A phenylalanine in the N-terminal loop was the most distinctive residue of the site on the target, a DUF3077 domain-containing protein from Pseudomonas. The binder, a 120-residue nanobody, surrounded this ring with both framework and CDR side chains. All complexes described here were modelled, and every binding outcome was predicted from them rather than measured.

Target sequence: MGMFTADLPDVVRQQANKILHEIETSGSMIAAVKNSARANGFVLGLQCANLPAAHCEDLADLFDSATEKTLRALALGR

Starting binder: QLQLVETGGGLVKPGGSLRLSCVVSGFTSSLGYMAWVRQAPGKELEWVSDIIPLIGVTYYADSVKGRFTISTDNAKNTLYLQMSSLKPEDTAVYYCARSKRSRRGEYDYWGQGTQVTVSS

Backbone model:
Amino acid sequence: MGMFTADLPDVVRQQANKILHEIETSGSMIAAVKNSARANGFVLGLQCANLPAAHCEDLADLFDSATEKTLRALALGR
Amino acid sequence: QLQLVETGGGLVKPGGSLRLSCVVSGFTSSLGYMAWVRQAPGKELEWVSDIIPLIGVTYYADSVKGRFTISTDNAKNTLYLQMSSLKPEDTAVYYCARSKRSRRGEYDYWGQGTQVTVSS
Repeated sequence: MGMFTADLPDVVRQQANKILHEIETSGSMIAAVKNSARANGFVLGLQCANLPAAHCEDLADLFDSATEKTLRALALGR
Repeated sequence: QLQLVETGGGLVKPGGSLRLSCVVSGFTSSLGYMAWVRQAPGKELEWVSDIIPLIGVTYYADSVKGRFTISTDNAKNTLYLQMSSLKPEDTAVYYCARSKRSRRGEYDYWGQGTQVTVSS
């Protein structure tokens, strides 16, 4: 088993990429929070569909980190 | 603890190609962002490329876009940088690095580097 990622379905990876992009390009604090909420719902849906917990946790960490960075940049006037 | 070991550096003529490898070992929770960062003689560190291994998203510095390709091989736990159309300004020590939280940011694990020299 590799240390990277082998087992995410293509459609999940594509949607995760889209959500990440939306978070990273949020133009306001409100937009960033809404995009973060969409990301949380996506991860919850994957958990309900029995995606392995480790993958769900990794996606959540990725989205949370992107959200924190985006919110910090907006607060500082990027 | 992650360990990162780069190989594949060497001397190559302008216009040539090289593939760098970074073997990743050890235990980890999440890989976050894996990166190639280079340092030319007498210069500051320069970010080259990122990948988010979990979802396969890649990013490139403008100076290497179209010439370099970052990728991973899960079976071999290896990160690659395929370099083509090499120029003398690509001469540098190339480091494999990992950042948990951000692109182009706070790298908490580094390899020891591999030298790439592009010269006639």

In the starting model, that phenylalanine, target F4, lay against binder V24, L31, P53, T72 and N74. The binder's CDR2 extended onto a helical surface that included target A16, L59 and L62, bordered by acidic residues. Each mutant was built on the best design so far, called the template, and compared with it.

## Mutant S29F

Taken on its own, S29F was predicted to disfavor binding. The CDR1 serine had only grazed target D58, and with phenylalanine in its place the binder could not be positioned reliably. The loop may have needed a small or polar residue here, and the template was kept.

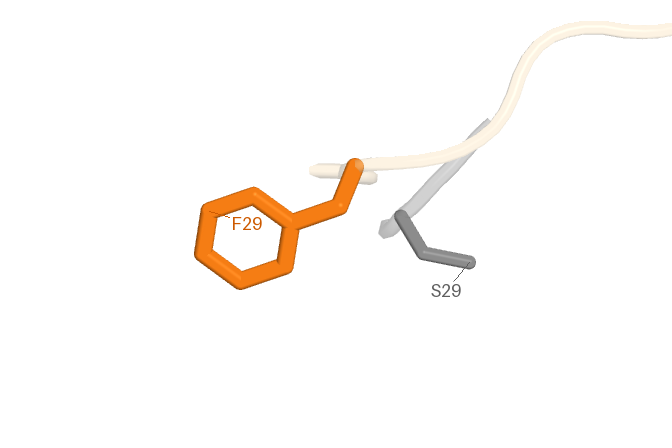
S29F is shown with no target residue near enough to draw; in close-ups the old side chain is gray, the new one orange and target residues blue. These views use one predicted model apiece and draw its polar contacts as dashes; only those that persist from model to model count as bonds in the text.

## Mutant S29V

In the S29V mutant, predicted binding was far weaker than in the template. Again no dependable complex emerged. Since valine is much smaller than phenylalanine, bulk alone was an unlikely cause, and serine's polarity or its effect on loop shape may have mattered more. S29 was retained.

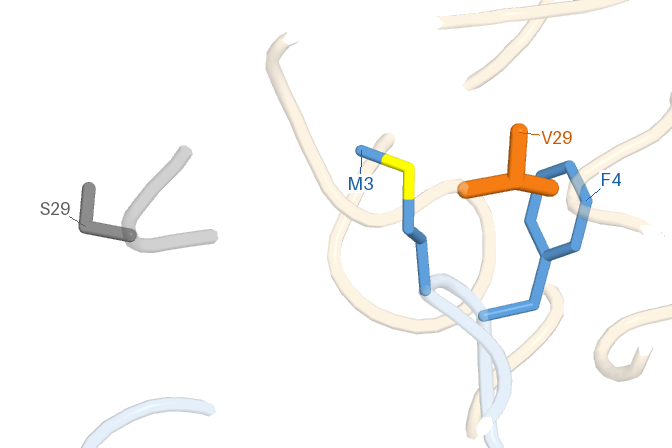
S29V, laid onto the template's pose, is shown with target M3 and F4.

## Mutant L54T

For the modelled complex, L54T was an affinity-reducing change and was discarded. This CDR2 leucine had rested against target T5, L8, D58 and L59, spanning loop and helix. The mutant's placement was uncertain, but a shorter, more polar threonine probably filled that space poorly.

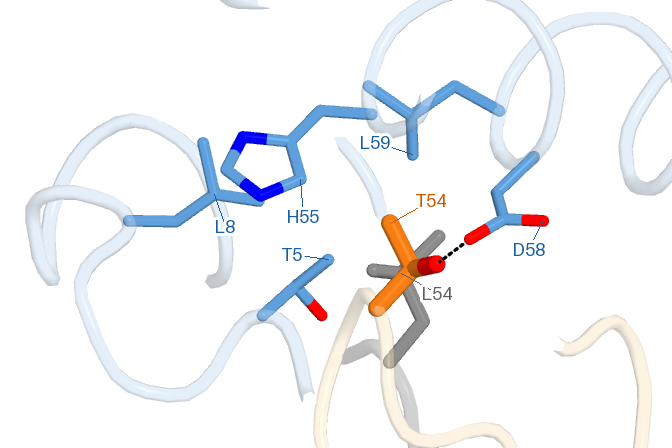
L54T is shown with target T5, L8, H55, D58 and L59.

## Mutant L31M

Following L31M, the binder was expected to hold the target about as tightly as the template did. Methionine preserved the contacts of this CDR1 position with target M3 and F4, and binder I55 newly reached target R13. One flexible hydrophobic side chain apparently stood in for another, so the template was unchanged.

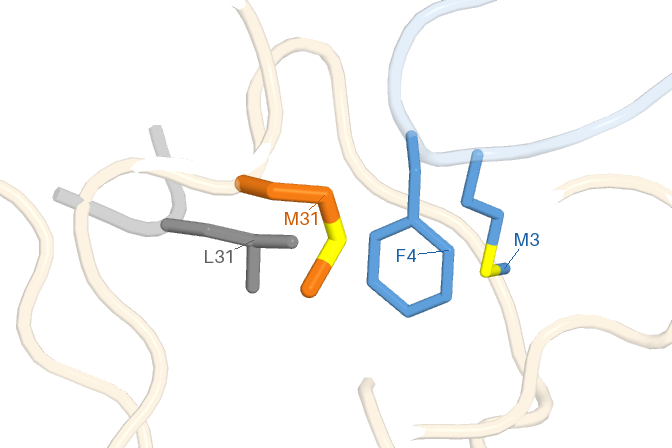
L31M is shown beside target M3 and F4.

## Mutant R101I

By itself, R101I appeared binding-neutral in the prediction and was not adopted. The CDR3 arginine's salt bridge to target E68 gave way to a hydrogen bond from the isoleucine backbone to target S65, while binder N74 lost its bond to the backbone of target T5. The salt bridge thus seemed dispensable in this template.

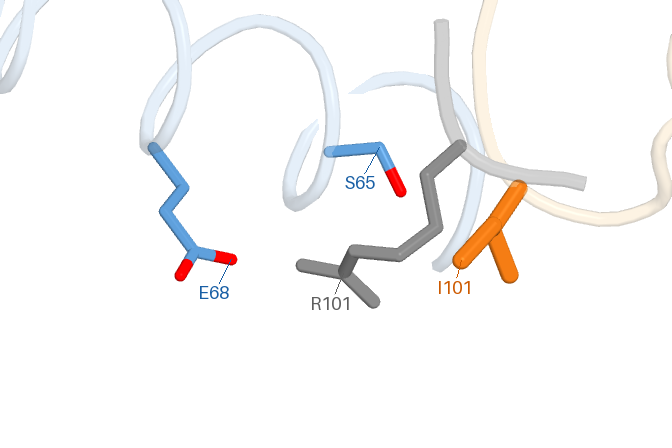
R101I is shown with target S65 and E68.

## Mutant M34N

With M34N, computed binding was weaker than in the template. The CDR1 methionine had made only marginal contact with target F4, and the mutant gave no trustworthy binding arrangement. This position usually points into a nanobody's core, so a polar asparagine may have undermined support for the loop. Methionine stayed.

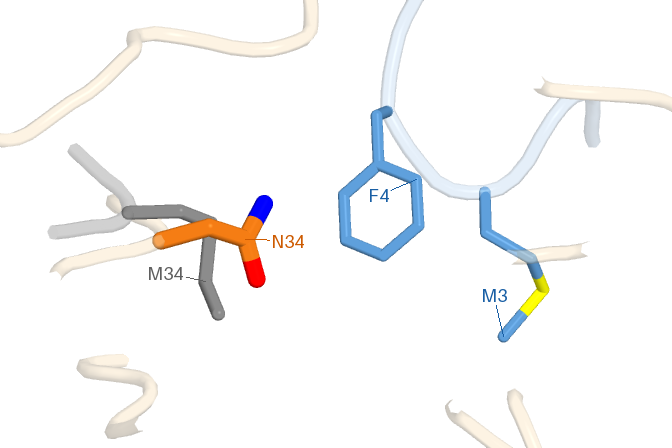
M34N is shown with target M3 and F4.

## Mutant I55Y

I55Y was predicted to be a strongly affinity-reducing change and was rejected. The CDR2 isoleucine had nestled against target A16 and L62, whereas the tyrosine mutant could not be placed with confidence. A long, rigid ring was plausibly too large for this part of the helical surface.

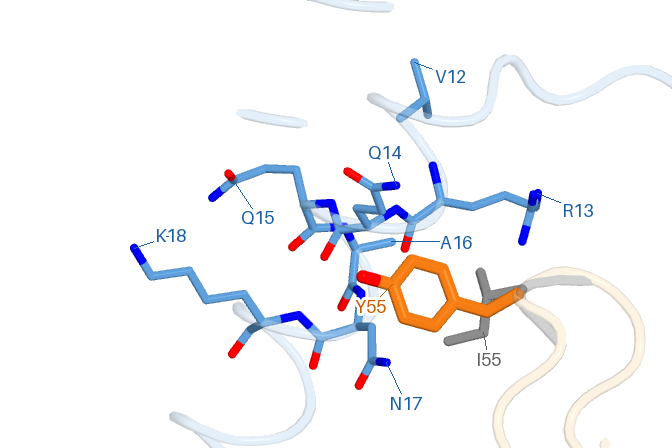
I55Y, laid onto the template's pose, is shown with target residues V12 through K18.

## Mutant G26E

After G26E, the binder was predicted to bind about as tightly as the template. The CDR1 glycine had just brushed target M3, and glutamate found no lasting partner, although binder I55 gained contact with target R13. The added charge probably faced solvent, and the mutation was not carried forward.

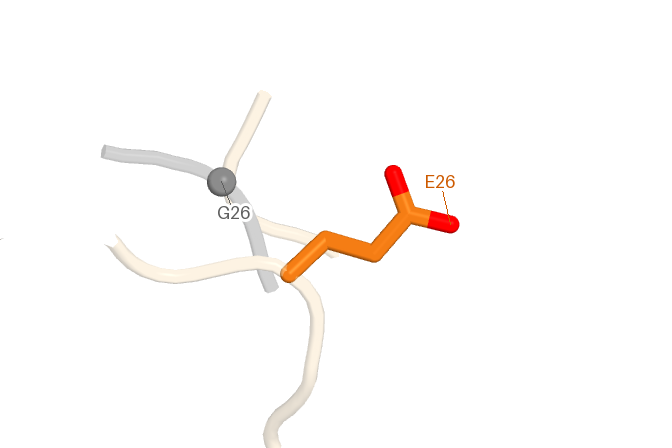
G26E is shown with no target residue within drawing distance.

## Mutant G26W

In isolation, G26W appeared neutral for modelled binding. Tryptophan made no persistent contact with the target, while binder N74 added a hydrogen bond to the backbone of target M3. Tolerance of both an acid and a large aromatic suggested that position 26 lay outside the working interface. The template kept its glycine.

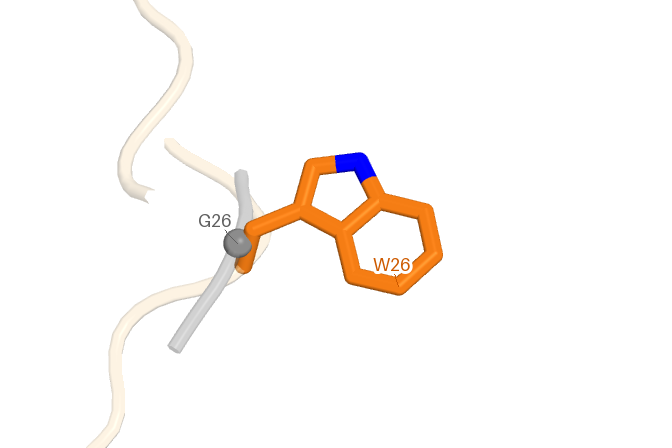
G26W is shown without target residues, none being close enough.

## Mutant I55F

In the I55F mutant, the predicted association was far weaker than in the template, which was retained. No reliable complex was obtained once the isoleucine against target A16 and L62 was replaced. Phenylalanine lacks tyrosine's hydroxyl, so the size and shape of the ring were the likely problem in both mutants.

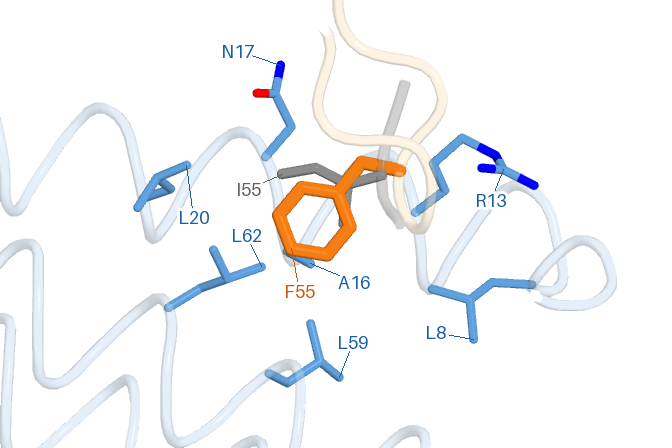
I55F is shown among target L8, R13, A16, N17, L20, L59 and L62.

## Mutant S102T

For the computed complex, S102T was an affinity-neutral change and was set aside. Neither serine nor threonine at this CDR3 position engaged the target consistently. Binder N74 gained hydrogen bonds to target T5 and the backbone of M3, showing that extra bonds in a model need not improve its outcome.

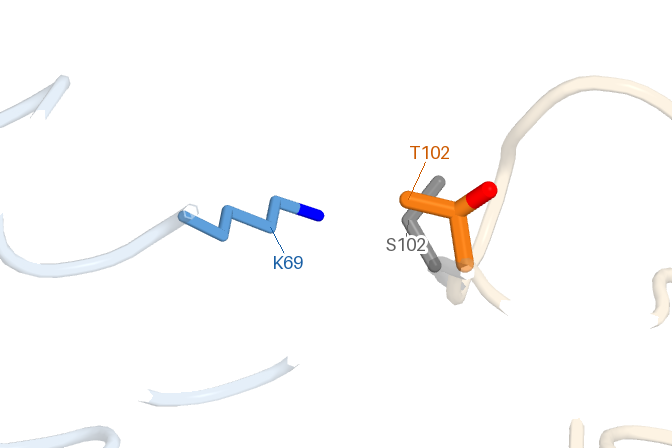
S102T is shown with target K69.

## Mutant G32R

Following G32R, the binder was expected to bind the target more tightly. The CDR1 glycine had made no sustained contact, whereas arginine lay against target D58 and D61 and formed salt bridges with them. A long, positively charged side chain appeared well suited to this acidic stretch of helix. The mutant became the template.

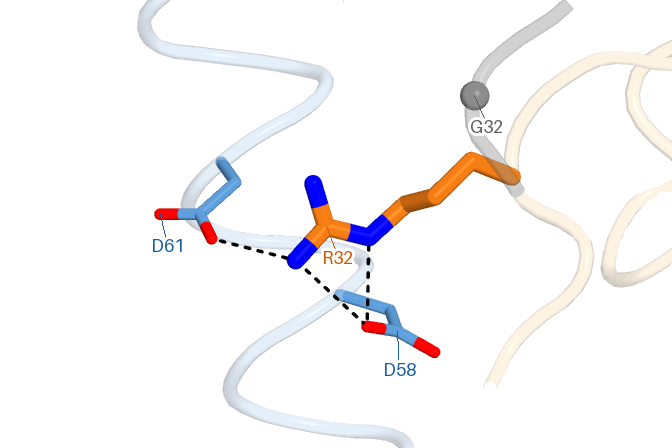
G32R is shown with target D58 and D61.

## Mutant I52L

As a single mutation, I52L was predicted to favor binding greatly, and it joined G32R in the template. Both isomers at this CDR2 position touched target L62. Binder I55 gained contact with target R13 and binder N74 a hydrogen bond to target T5, while binder R32 lost its packing against target D58 and D61 and its salt bridge to D58. These mixed changes did not explain so large a gain; leucine's different branching may have let CDR2 sit more comfortably.

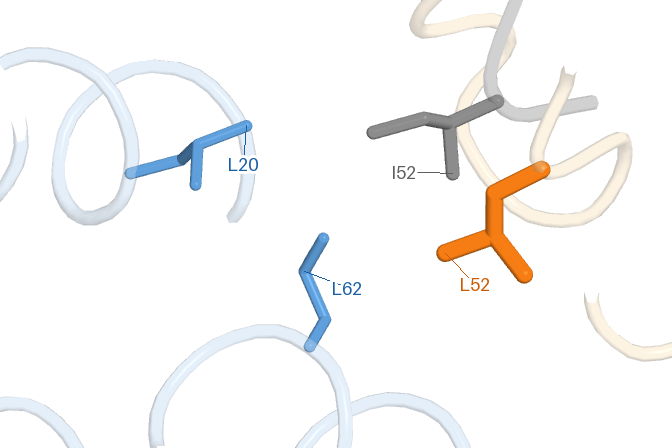
I52L is shown with target L20 and L62.

## Mutant Y33F

In the Y33F mutant, modelled binding was stronger than in the template. The CDR1 ring kept its contact with target L62 and now also met D61, while binder I55 picked up contact with target A16. Removing the hydroxyl may have allowed closer packing or avoided burying a polar group. The template now carried G32R+Y33F+I52L.

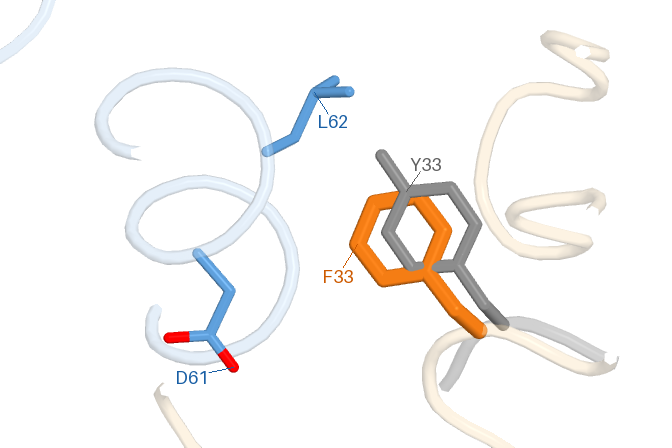
Y33F is shown with target D61 and L62.

## Mutant V57Y

For the binder in complex with the target, V57Y sharply reduced predicted affinity and was dropped. Tyrosine maintained the CDR2 valine's contact with target L20 and added a hydrogen bond to target E24, but binder I55 lost contact with target A16. The larger ring may have wedged the neighboring surfaces apart at a cost the new bond could not repay.

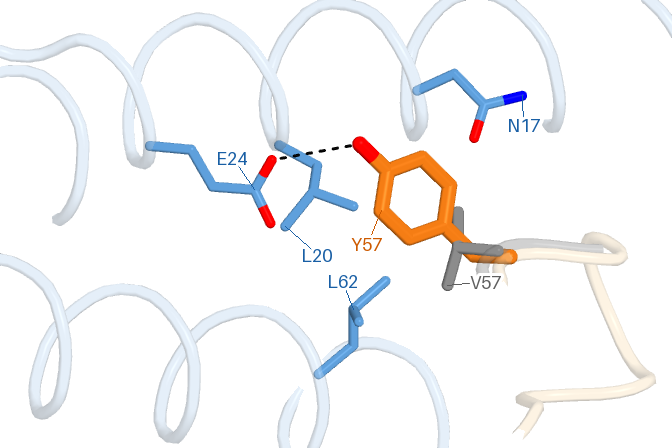
V57Y is shown with target N17, L20, E24 and L62.

## Mutant L31F

After L31F, the binder was predicted to hold the target less tightly, so leucine remained. Phenylalanine still lay against target M3 and F4. In CDR3, binder R103 gained a hydrogen bond to target S65 and binder S102 lost one to target D61. Since methionine had been tolerated earlier, position 31 seemed to accept a flexible chain more readily than a rigid ring.

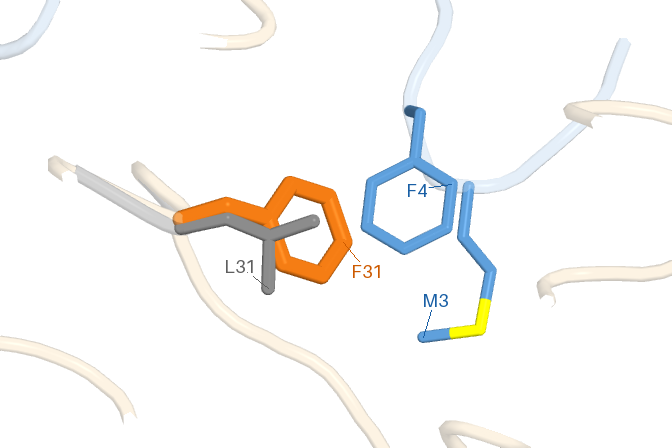
L31F is shown beside target M3 and F4.

## Mutant I55E

Taken alone, I55E appeared to disfavor binding strongly in the model and was not kept. Isoleucine had contacted target R13, A16 and L62, whereas glutamate lay against target L20, near the like charge of E24. The binder shifted: its S29 and S30 formed hydrogen bonds to target D7, its S30 released target D58, and its L31 left target M3 and F4. Charge repulsion and the loss of a well-fitting hydrophobic side chain probably both contributed.

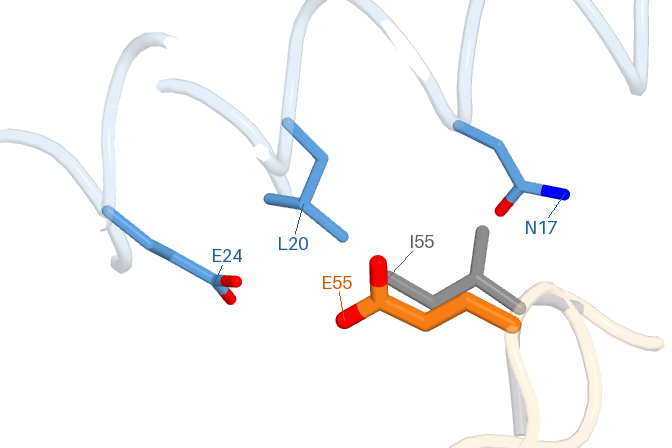
I55E, with the old binder laid onto the new pose, is shown with target N17, L20 and E24.

## Mutant L52F

With L52F, the computed interaction was weaker than in the template, which stood unchanged. Phenylalanine reached target D58 and L62 as leucine had, but the backbone of binder S102 lost its hydrogen bond to target D61. Leucine had now outperformed both its isomer and a larger aromatic, suggesting that shape mattered here beyond hydrophobicity.

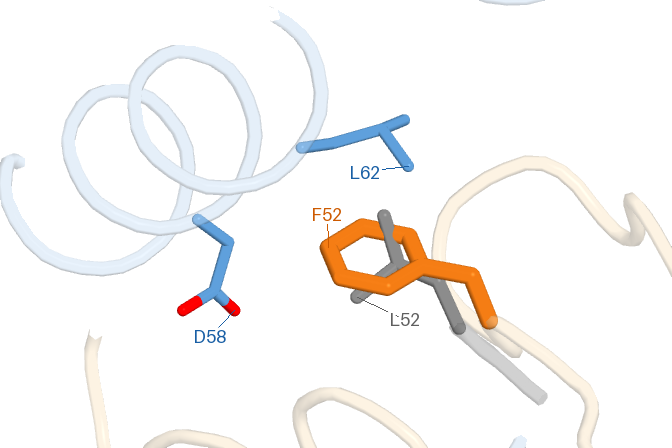
L52F is shown with target D58 and L62.

## Mutant R32G

The reversion R32G was predicted to be a strongly affinity-reducing change, and arginine was retained. In this template arginine only skimmed target D58, as did glycine, and binder I55 gained contact with target L59 in the mutant. The contacts therefore did not explain the loss. Longer-range attraction to the acidic helix, or a loop less flexible than with glycine, would fit both results at this position.

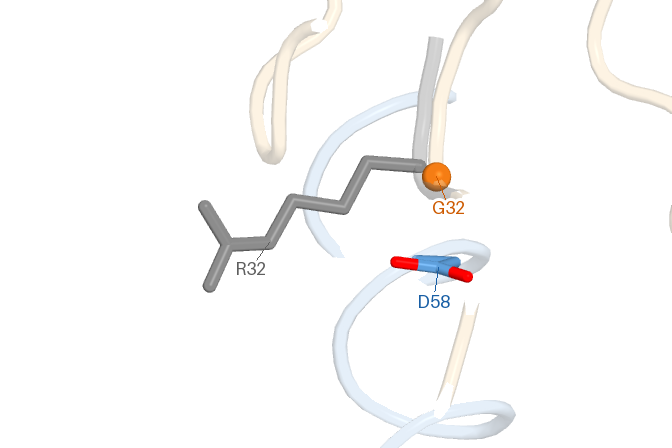
R32G is shown with target D58.

## The final design and the target's preferences

The best design overall was G32R+Y33F+I52L. It was predicted to bind far better than the starting nanobody, and its interface was modelled with confidence.

Final binder: QLQLVETGGGLVKPGGSLRLSCVVSGFTSSLRFMAWVRQAPGKELEWVSDILPLIGVTYYADSVKGRFTISTDNAKNTLYLQMSSLKPEDTAVYYCARSKRSRRGEYDYWGQGTQVTVSS

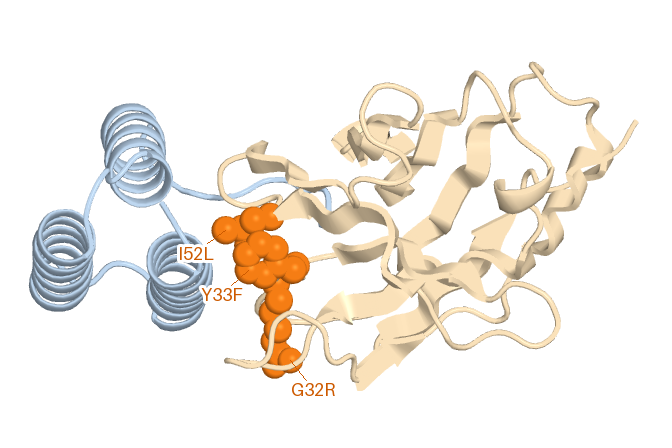
The whole final complex is shown with the target pale blue, the binder pale orange and the side chains that differ from the start as orange spheres.

The predictions favored a closely fitted hydrophobic center around target L62, formed by leucine at binder position 52, phenylalanine at 33 and isoleucine at 55. It was flanked by binder L54 against target L8 and L59, and by the compact binder V57 against target L20. At the target's N-terminal loop, binder V24 and L31 covered M3 and F4, while binder N74 and N77 hydrogen-bonded to the backbone. Of these loop contacts only position 31 was varied, and it accepted leucine or methionine.

Along the acidic border, the predictions favored arginine over glycine at binder position 32. In the final model, binder R101 also formed salt bridges with target E57, D58 and D61, although it had been replaceable in the starting design. Binder S30, Y59, S102 and R104 supplied hydrogen bonds to target D58, E24, D61 and S65, respectively.

The binder mutations to avoid, on these predictions, were aromatic rings at 31, 52, 55 and 57, an acid at 55, hydrophobic replacements for S29, and small polar replacements for M34 or L54. Overall, the modelled target preferred aliphatic side chains of the right shape in CDR2, with positive and hydrogen-bonding groups around them.